# Editing a nanobody against HpaR

The target was HpaR from Paracoccaceae: MGPFRDMLATSGVNEQKWRVLRVLQERGPLELSQVAAEAVLLLSSLTRMVGPMVDEGLISRMTPPEDRRKTIVAITPAGLALVNAHAAHSTAILGRIEAEFGRKRLEALLDLLEDLQKLDLRNGSTAASTRTKR

The starting nanobody, numbered sequentially along its chain, was: QVQLQESGGGLVQAGGSLRLSCAASGTIFGYDPMGWYRQAPGKQREWVAGIFVQGTAYYADFVKGRFTISRDNAKNTVFLQMNSLKPEDTAVYYCNRDSNSDDDDDDPWGKGTQVTVSS

Predicted structure:
């Protein structure tokens, strides 16, 4: 399997985990509703992910007895190691793409993608009414 | 096997302060959140405070800023600094993992440490 295929194979399956771990890395411990909002996940999807992620040792959770609905999650050192290893792997793959594809061609591709994005948007900031971050 | 040893309790006048300690022996706590709990005679054990391995802490509403939980991960020790103590705080205080899983119902409890606040 090539490096590009490895990136594609992991991006769909692990993308939601990555978003959760990165939010917790940046923000520290958060309630599930806040994690869902910042990771752009449905709360129901996140709730199903929490148990397995705790079992994997990637996050820990705390639920105050006074309000069982306010589950708080935090990233563990193992979760931090996973995020950092994935970032290094992605950087290495992108570096190989740049070396083989060419920096100028890669930059031109990124410019074209930016132009395509503008075609779908009306000069607006995504911070206003859409709730989508890009 | 984990053994939990609470200490630092005693008799104190209302408005006074105590610092509780909890040391684990045997097995390390790992990266689990840790908590303090208390049980007054005839009442159910209630959660007082919890702390994640990173040091972020949460408190029951009745604490109202009077207590501070902290942990020393290198020594497997958790602390509870209790200030402005009230007679209502009289209880046996316990530490344990701050778990919300059914599997953690098997976690052992220590003997606890008695805190008595006189009016």
């Amino acid at each position: 399997m090539g490096p590009f295929r490895d990136m594609l194979a992991t991006s769909g399956v692990n993308e939601q985990k990555w978003r959760v771990l990165r939010v917790l890395q940046e923000r520290g411990p958060l309630e599930l509703s806040q994690v869902a909002a910042e990771a752009v996940l449905l709360l129901s999807s996140l709730t199903r992910m929490v148990g397995p992620m705790v079992d994997e040792g990637l996050i820990s959770r705390m639920t105050p007895p006074e309000d069982r609905r306010k589950t708080i999650v935090a990233i563990t050192p193992a979760g931090l190691a996973l995020v950092n290893a994935h970032a290094a792997h992605s950087t290495a793959i992108l570096g190989r793409i740049e070396a083989e594809f060419g920096r100028k061609r890669l930059e031109a591709l990124l410019d074209l993608l930016e132009d395509l994005q503008k075609l779908d948007l009306r000069n607006g900031s995504t911070a206003a009414s859409t709730r989508t971050k890009r | 096997q984990v053994q939990l040893q609470e200490s630092g309790g005693g008799l104190v006048q209302a408005g006074g302060s105590l610092r509780l300690s909890c040391a684990a022996s045997g097995t390390i706590f790992g990266y689990d959140p840790m908590g303090w709990y208390r049980q007054a005679p005839g009442k159910q054990r209630e959660w007082v405070a919890g702390i994640f391995v990173q040091g972020t802490a949460y408190y029951a509403d009745f604490v109202k800023g009077r207590f501070t939980i902290s942990r020393d991960n290198a020594k497997n020790t958790v602390f509870l600094q209790m200030n402005s103590l009230k007679p209502e705080d009289t209880a046996v205080y316990y530490c344990n993992r701050d778990s919300n899983s059914d599997d953690d119902d098997d976690d052992p409890w220590g003997k606890g440490t008695q805190v008595t606040v006189s009016s």

All structures and binding outcomes described here were computed, not measured.

## Trial 1

The binder received three edits: G to F at position 50, Q to D at 54 and D to I at 98. In CDR2, G50 had grazed target M62 and Q54 had hydrogen-bonded to the backbone of target I75; in CDR3, D98 had rested against target M62.

The variant's predicted affinity decreased sharply, and the starting design remained the parent sequence. No reliable binding arrangement emerged, so contacts could not identify the cause.

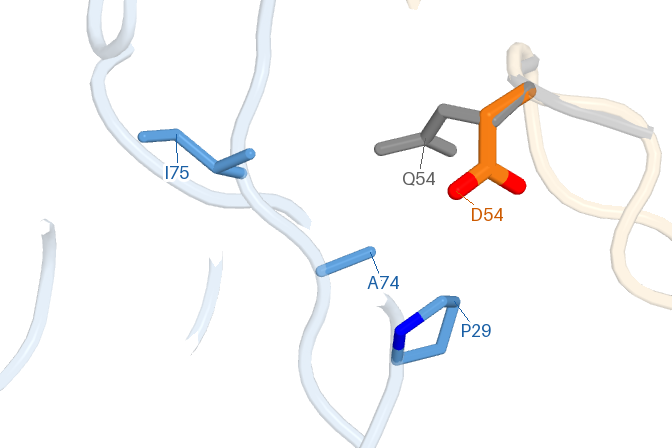
Q to D at position 54, overlaid on the parent pose, with the old side chain gray, the new one orange and target P29, A74 and I75 blue. Only one of the repeated predictions is pictured each time, with dashes for its possible hydrogen bonds; the discussion ignores those that don't recur across predictions.

## Trial 2

The edits were G to M at position 50, F to Y at 52 and Y to M at 58. All three original residues had touched target M62. Binder Y58 also met target I72, while F52 reached target P29, S60, R61 and I72 through A74.

Following these edits, the nanobody was predicted to bind far more weakly. Its placement was uncertain, although added bulk at 50 or 52 might have crowded a close fit.

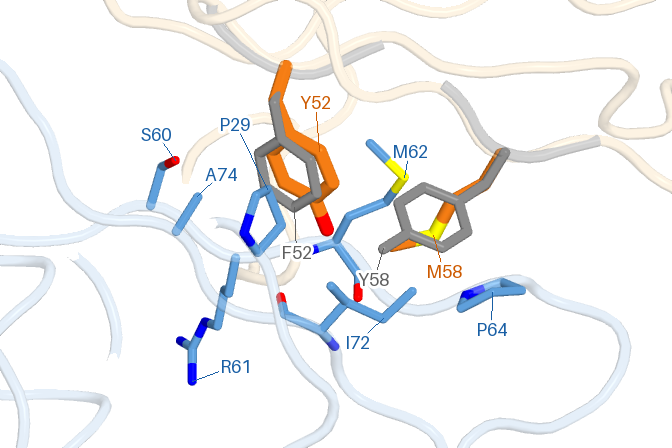
F to Y at position 52 and Y to M at 58, overlaid on the parent pose near target P29, M62 and I72.

## Trial 3

This trial combined G to R at position 50, I to P at 51 and F to L at 52. Binder G50 and I51 had only brushed target M62, beside the broad contact made by F52.

With these edits, affinity was expected to fall steeply, and no dependable complex was obtained. Proline may have distorted the binder's strand, or arginine may have lacked room.

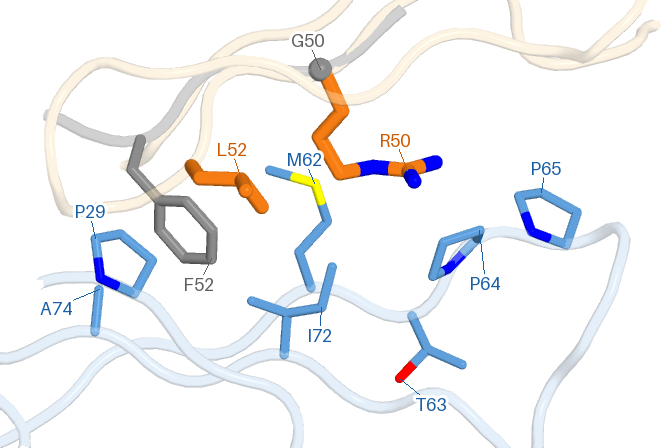
F to L at position 52 and G to R at 50, overlaid on the parent pose near target P29, M62 and P64.

## Trial 4

The single edit was S to Y at position 101 in CDR3, where serine had lightly touched target R61.

Against HpaR, this made for an essentially unchanged binder in the prediction, and the edit was not kept. Tyrosine also just grazed target R61, so its ring apparently added little.

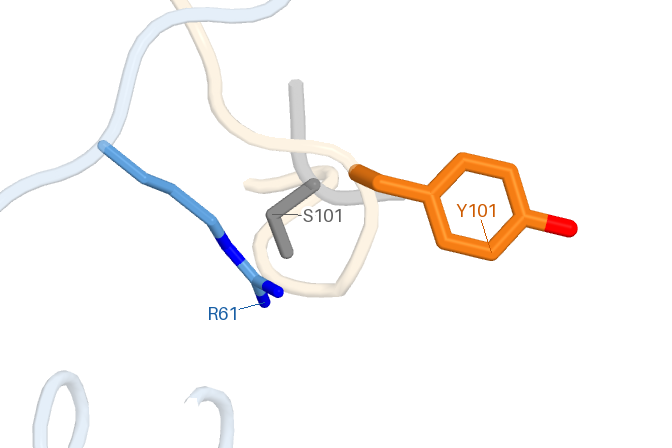
S to Y at position 101, beside target R61.

## Trial 5

In CDR1, Y to T at position 31 replaced a ring that had lain against target T76 and P77.

The variant was predicted to keep roughly the affinity of the parent sequence, which stayed in place. Threonine retained only the contact with target P77, suggesting that the one with T76 was dispensable.

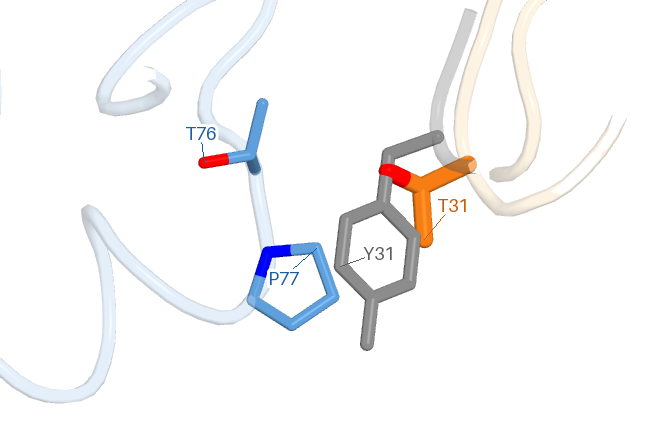
Y to T at position 31, beside target T76 and P77.

## Trial 6

Q to D at position 54 was now made alone, replacing the glutamine that hydrogen-bonded to the backbone of target I75.

The edit had little effect on predicted binding and was not retained. The shorter aspartate lost that bond and leaned on target P29, while binder N100 lost its packing against target R61. The loss in trial 1 therefore probably involved position 50 or 98.

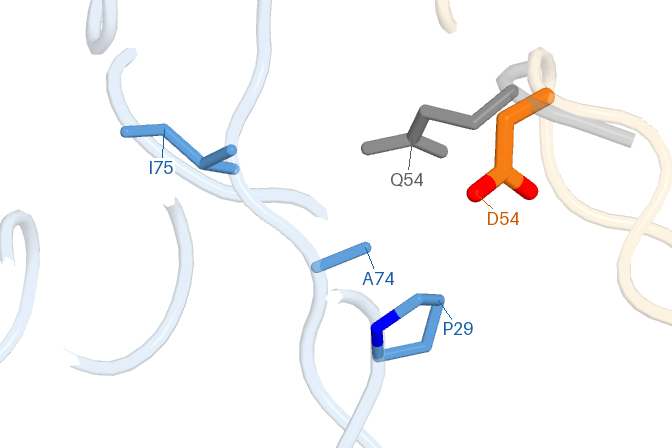
Q to D at position 54, with target P29, A74 and I75.

## Trial 7

The edits were A to G at position 57, D to A at 98 and S to D at 99. Of the old residues, only D98 had made steady contact, with target M62.

The variant's predicted affinity increased, and it became the parent sequence. Binder A98 and D99 merely skimmed target R61 and M62, and binder D61 lost its backbone hydrogen bond to target E66. These contacts did not explain the gain, though shifting the negative charge off a nonpolar methionine may have helped.

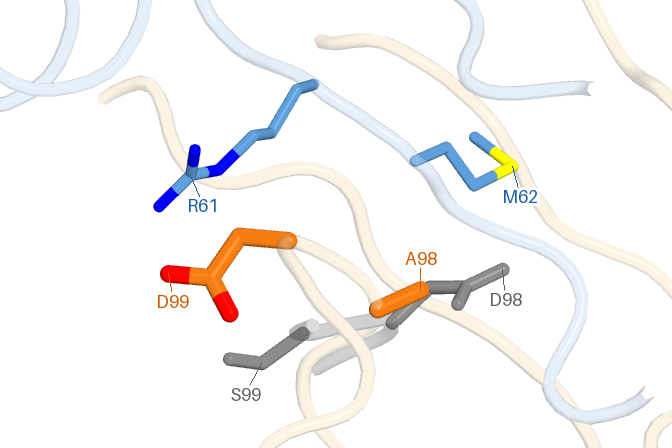
D to A at position 98 and S to D at 99, with target R61 and M62.

## Trial 8

The new parent sequence received Y to H at position 31, G to D at 50 and N to D at 100. Binder Y31 had covered target T76 through A78; G50 had brushed target M62, and N100 target R61 and T63.

Following these edits, the nanobody was expected to bind much more weakly, and it could not be placed reliably. Burying a charge at position 50 was one possible cause, but no edit was isolated.

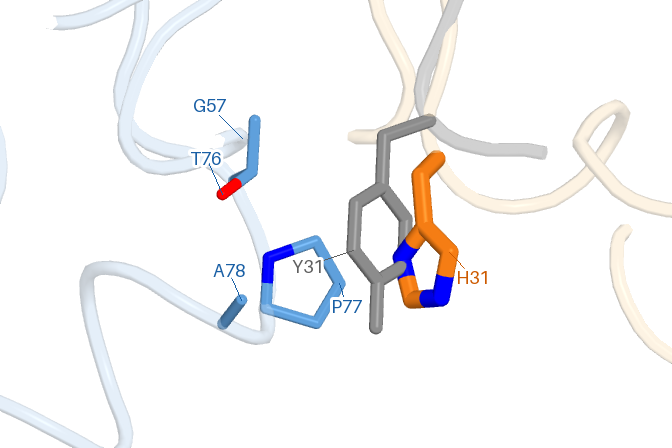
Y to H at position 31, with target G57, T76, P77 and A78.

## Trial 9

Three edits fell in CDR2: G to H at position 50, F to I at 52 and T to K at 56. Binder G50 had bordered target M62, F52 had spanned the target's strands, and T56 had contacted target P29.

With this combination, a large drop in affinity was predicted. No trustworthy pose resulted; plausibly, histidine needed too much space or branched isoleucine could not replace a flat ring.

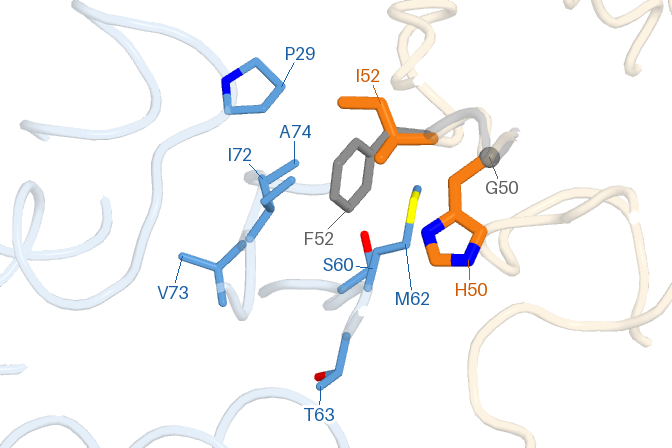
F to I at position 52 and G to H at 50, overlaid on the parent pose near target M62, I72 and A74.

## Trial 10

The edits were F to S at position 52, Y to P at 58 and A to S at 98. Binder F52 and Y58 had shared target P29 and I72, while A98 had grazed target R61 and M62.

These edits made for a far worse predicted binder, with no well-defined position on the target. Because binder G50 was intact, removal of the two rings or backbone strain from proline seemed the likeliest explanation.

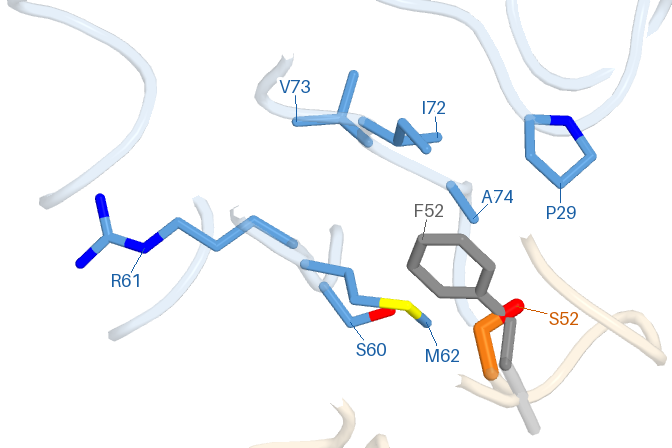
F to S at position 52, overlaid on the parent pose near target P29, M62 and I72.

## Trial 11

A to G at position 98 removed the methyl group from a residue in light contact with target R61 and M62.

The variant was predicted to gain affinity and became the parent sequence. G98 itself only brushed target M62, but binder P33 and W47 now pressed against that methionine, and binder D61 regained its backbone hydrogen bond to target E66. Glycine may have let the surrounding surface settle closer.

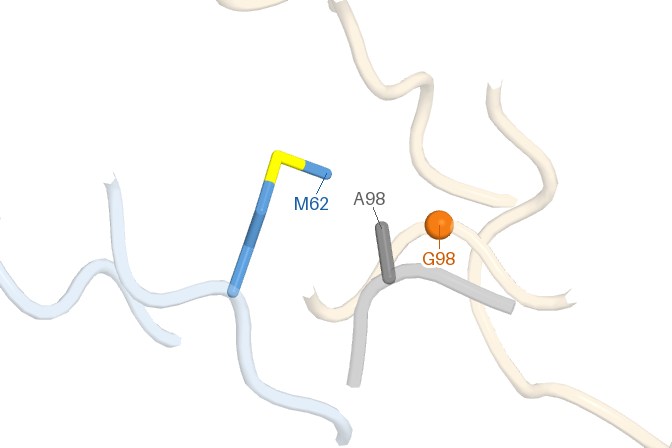
A to G at position 98, beside target M62.

## Trial 12

This trial combined Y to M at position 31, T to L at 56 and N to F at 100. Binder Y31 had contacted target T76 through A78, T56 had met target P29, and N100 had hydrogen-bonded to the backbone of target T63.

The edits weakened predicted binding and were dropped. Binder M31 made no lasting contact, L56 stayed on target P29, and F100 met target P65 and formed a backbone hydrogen bond with target R68. Binder G98 gained a backbone bond to target T63 and D99 a salt bridge to target R61, but binder P33 and W47 lost some packing. The losses apparently outweighed the gains in CDR3.

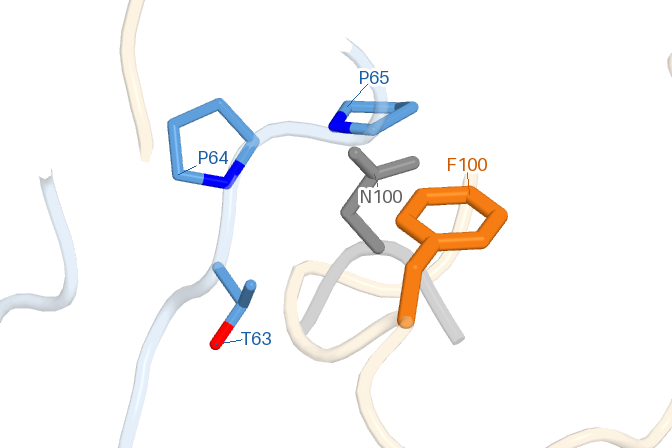
N to F at position 100, with target T63, P64 and P65.

## Trial 13

N to D at position 100 was made alone, replacing the amide that bonded to the backbone of target T63.

The variant's computed affinity decreased greatly, so the parent sequence stood. Aspartate formed a salt bridge with target R61, but the T63 bond disappeared, as did packing of binder Y31 on target T76 and binder D61 on target E66. Unlike asparagine, a charged aspartate side chain cannot donate a hydrogen bond, and its new pairing may have shifted the binder. This edit could also have contributed in trial 8.

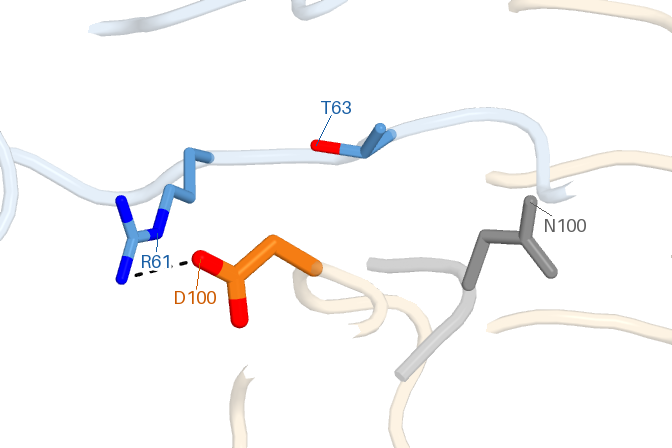
N to D at position 100 near target R61 and T63, with the old binder overlaid on the new pose.

## Trial 14

The edits were V to Y at position 53, G back to A at 98 and S to Y at 101. Binder V53 had skimmed target P77 and G98 target M62, while S101 had lacked steady contact.

Following these edits, the nanobody was predicted to bind more strongly, and all three were carried forward. Binder Y53 lay against target P77, A98 against target M62 and Y101 against target R61, which also formed a salt bridge with binder D99. Some contacts were lost, including a backbone bond between binder D99 and target T63.

Aromatic rings stack well on proline and arginine, which may explain the gain. However, Y101 alone had been neutral and G98 had earlier outperformed A98, so the benefit probably came from Y53 or from the combination.

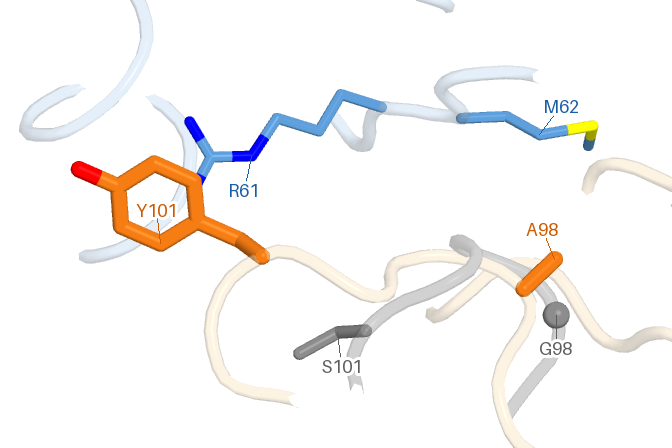
G to A at position 98 and S to Y at 101, with target R61 and M62.

## Trial 15

The edits were Y to F at position 53, Q to K at 54 and D to A at 103. Binder Y53 had rested on target P77, Q54 had engaged target P29 and the I75 backbone, and D103 had grazed target R68.

Together they greatly weakened predicted binding and were discarded. F53 still met target P77, but K54 and A103 had no stable contacts, and binder Y101 lost its packing on target R61. Since aspartate had been tolerated at 54 without the I75 bond, lysine's length or charge, or the loss of D103, seemed a likelier cause than the missing bond.

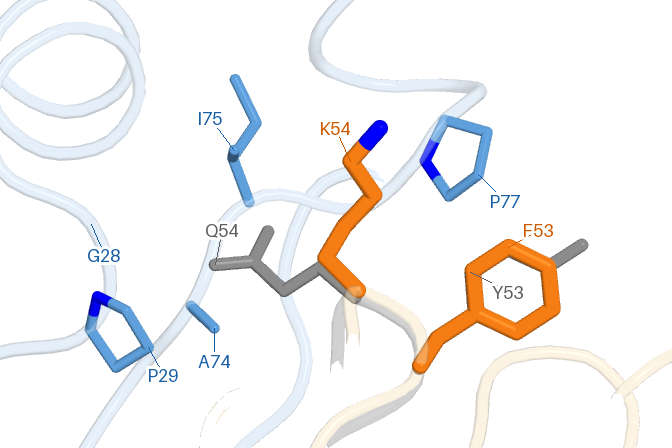
Q to K at position 54 and Y to F at 53, with target P29, I75 and P77.

## The resulting design

The best design came from trial 14: QVQLQESGGGLVQAGGSLRLSCAASGTIFGYDPMGWYRQAPGKQREWVAGIFYQGTGYYADFVKGRFTISRDNAKNTVFLQMNSLKPEDTAVYYCNRADNYDDDDDDPWGKGTQVTVSS

It differed from the start by Y53, G57, A98, D99 and Y101. Its predicted binding was far better, and its interface was modelled with confidence.

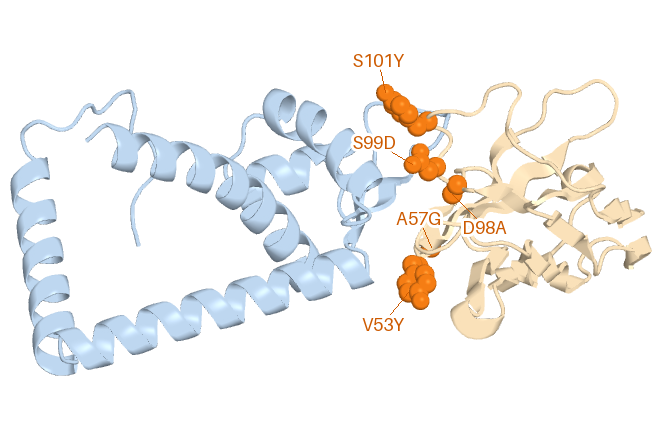
The final complex, with the target pale blue, the binder pale orange and side chains that differ from the start as orange spheres.

## What HpaR wants from a binder

The predictions favored an aromatic center, with binder F52 and Y58 covering target P29, M62 and I72, and glycine at neighboring position 50. Every variant replacing G50 or F52 fared far worse, although neither was edited alone. Around this center, target prolines met further binder rings: W47 at P64 and P65, and Y31 and Y53 at P77. Position 31 also tolerated threonine, and position 54 accepted glutamine or aspartate.

In CDR3, the predictions favored a small, uncharged residue at 98 beside target M62, asparagine at 100, and, in combination, aspartate at 99 and tyrosine at 101 against target R61. They argued against aspartate at 100, despite its salt bridge. Less certainly, because these edits came in groups, they disfavored larger residues at 50, replacement of F52, proline at 51 or 58, and lysine at 54.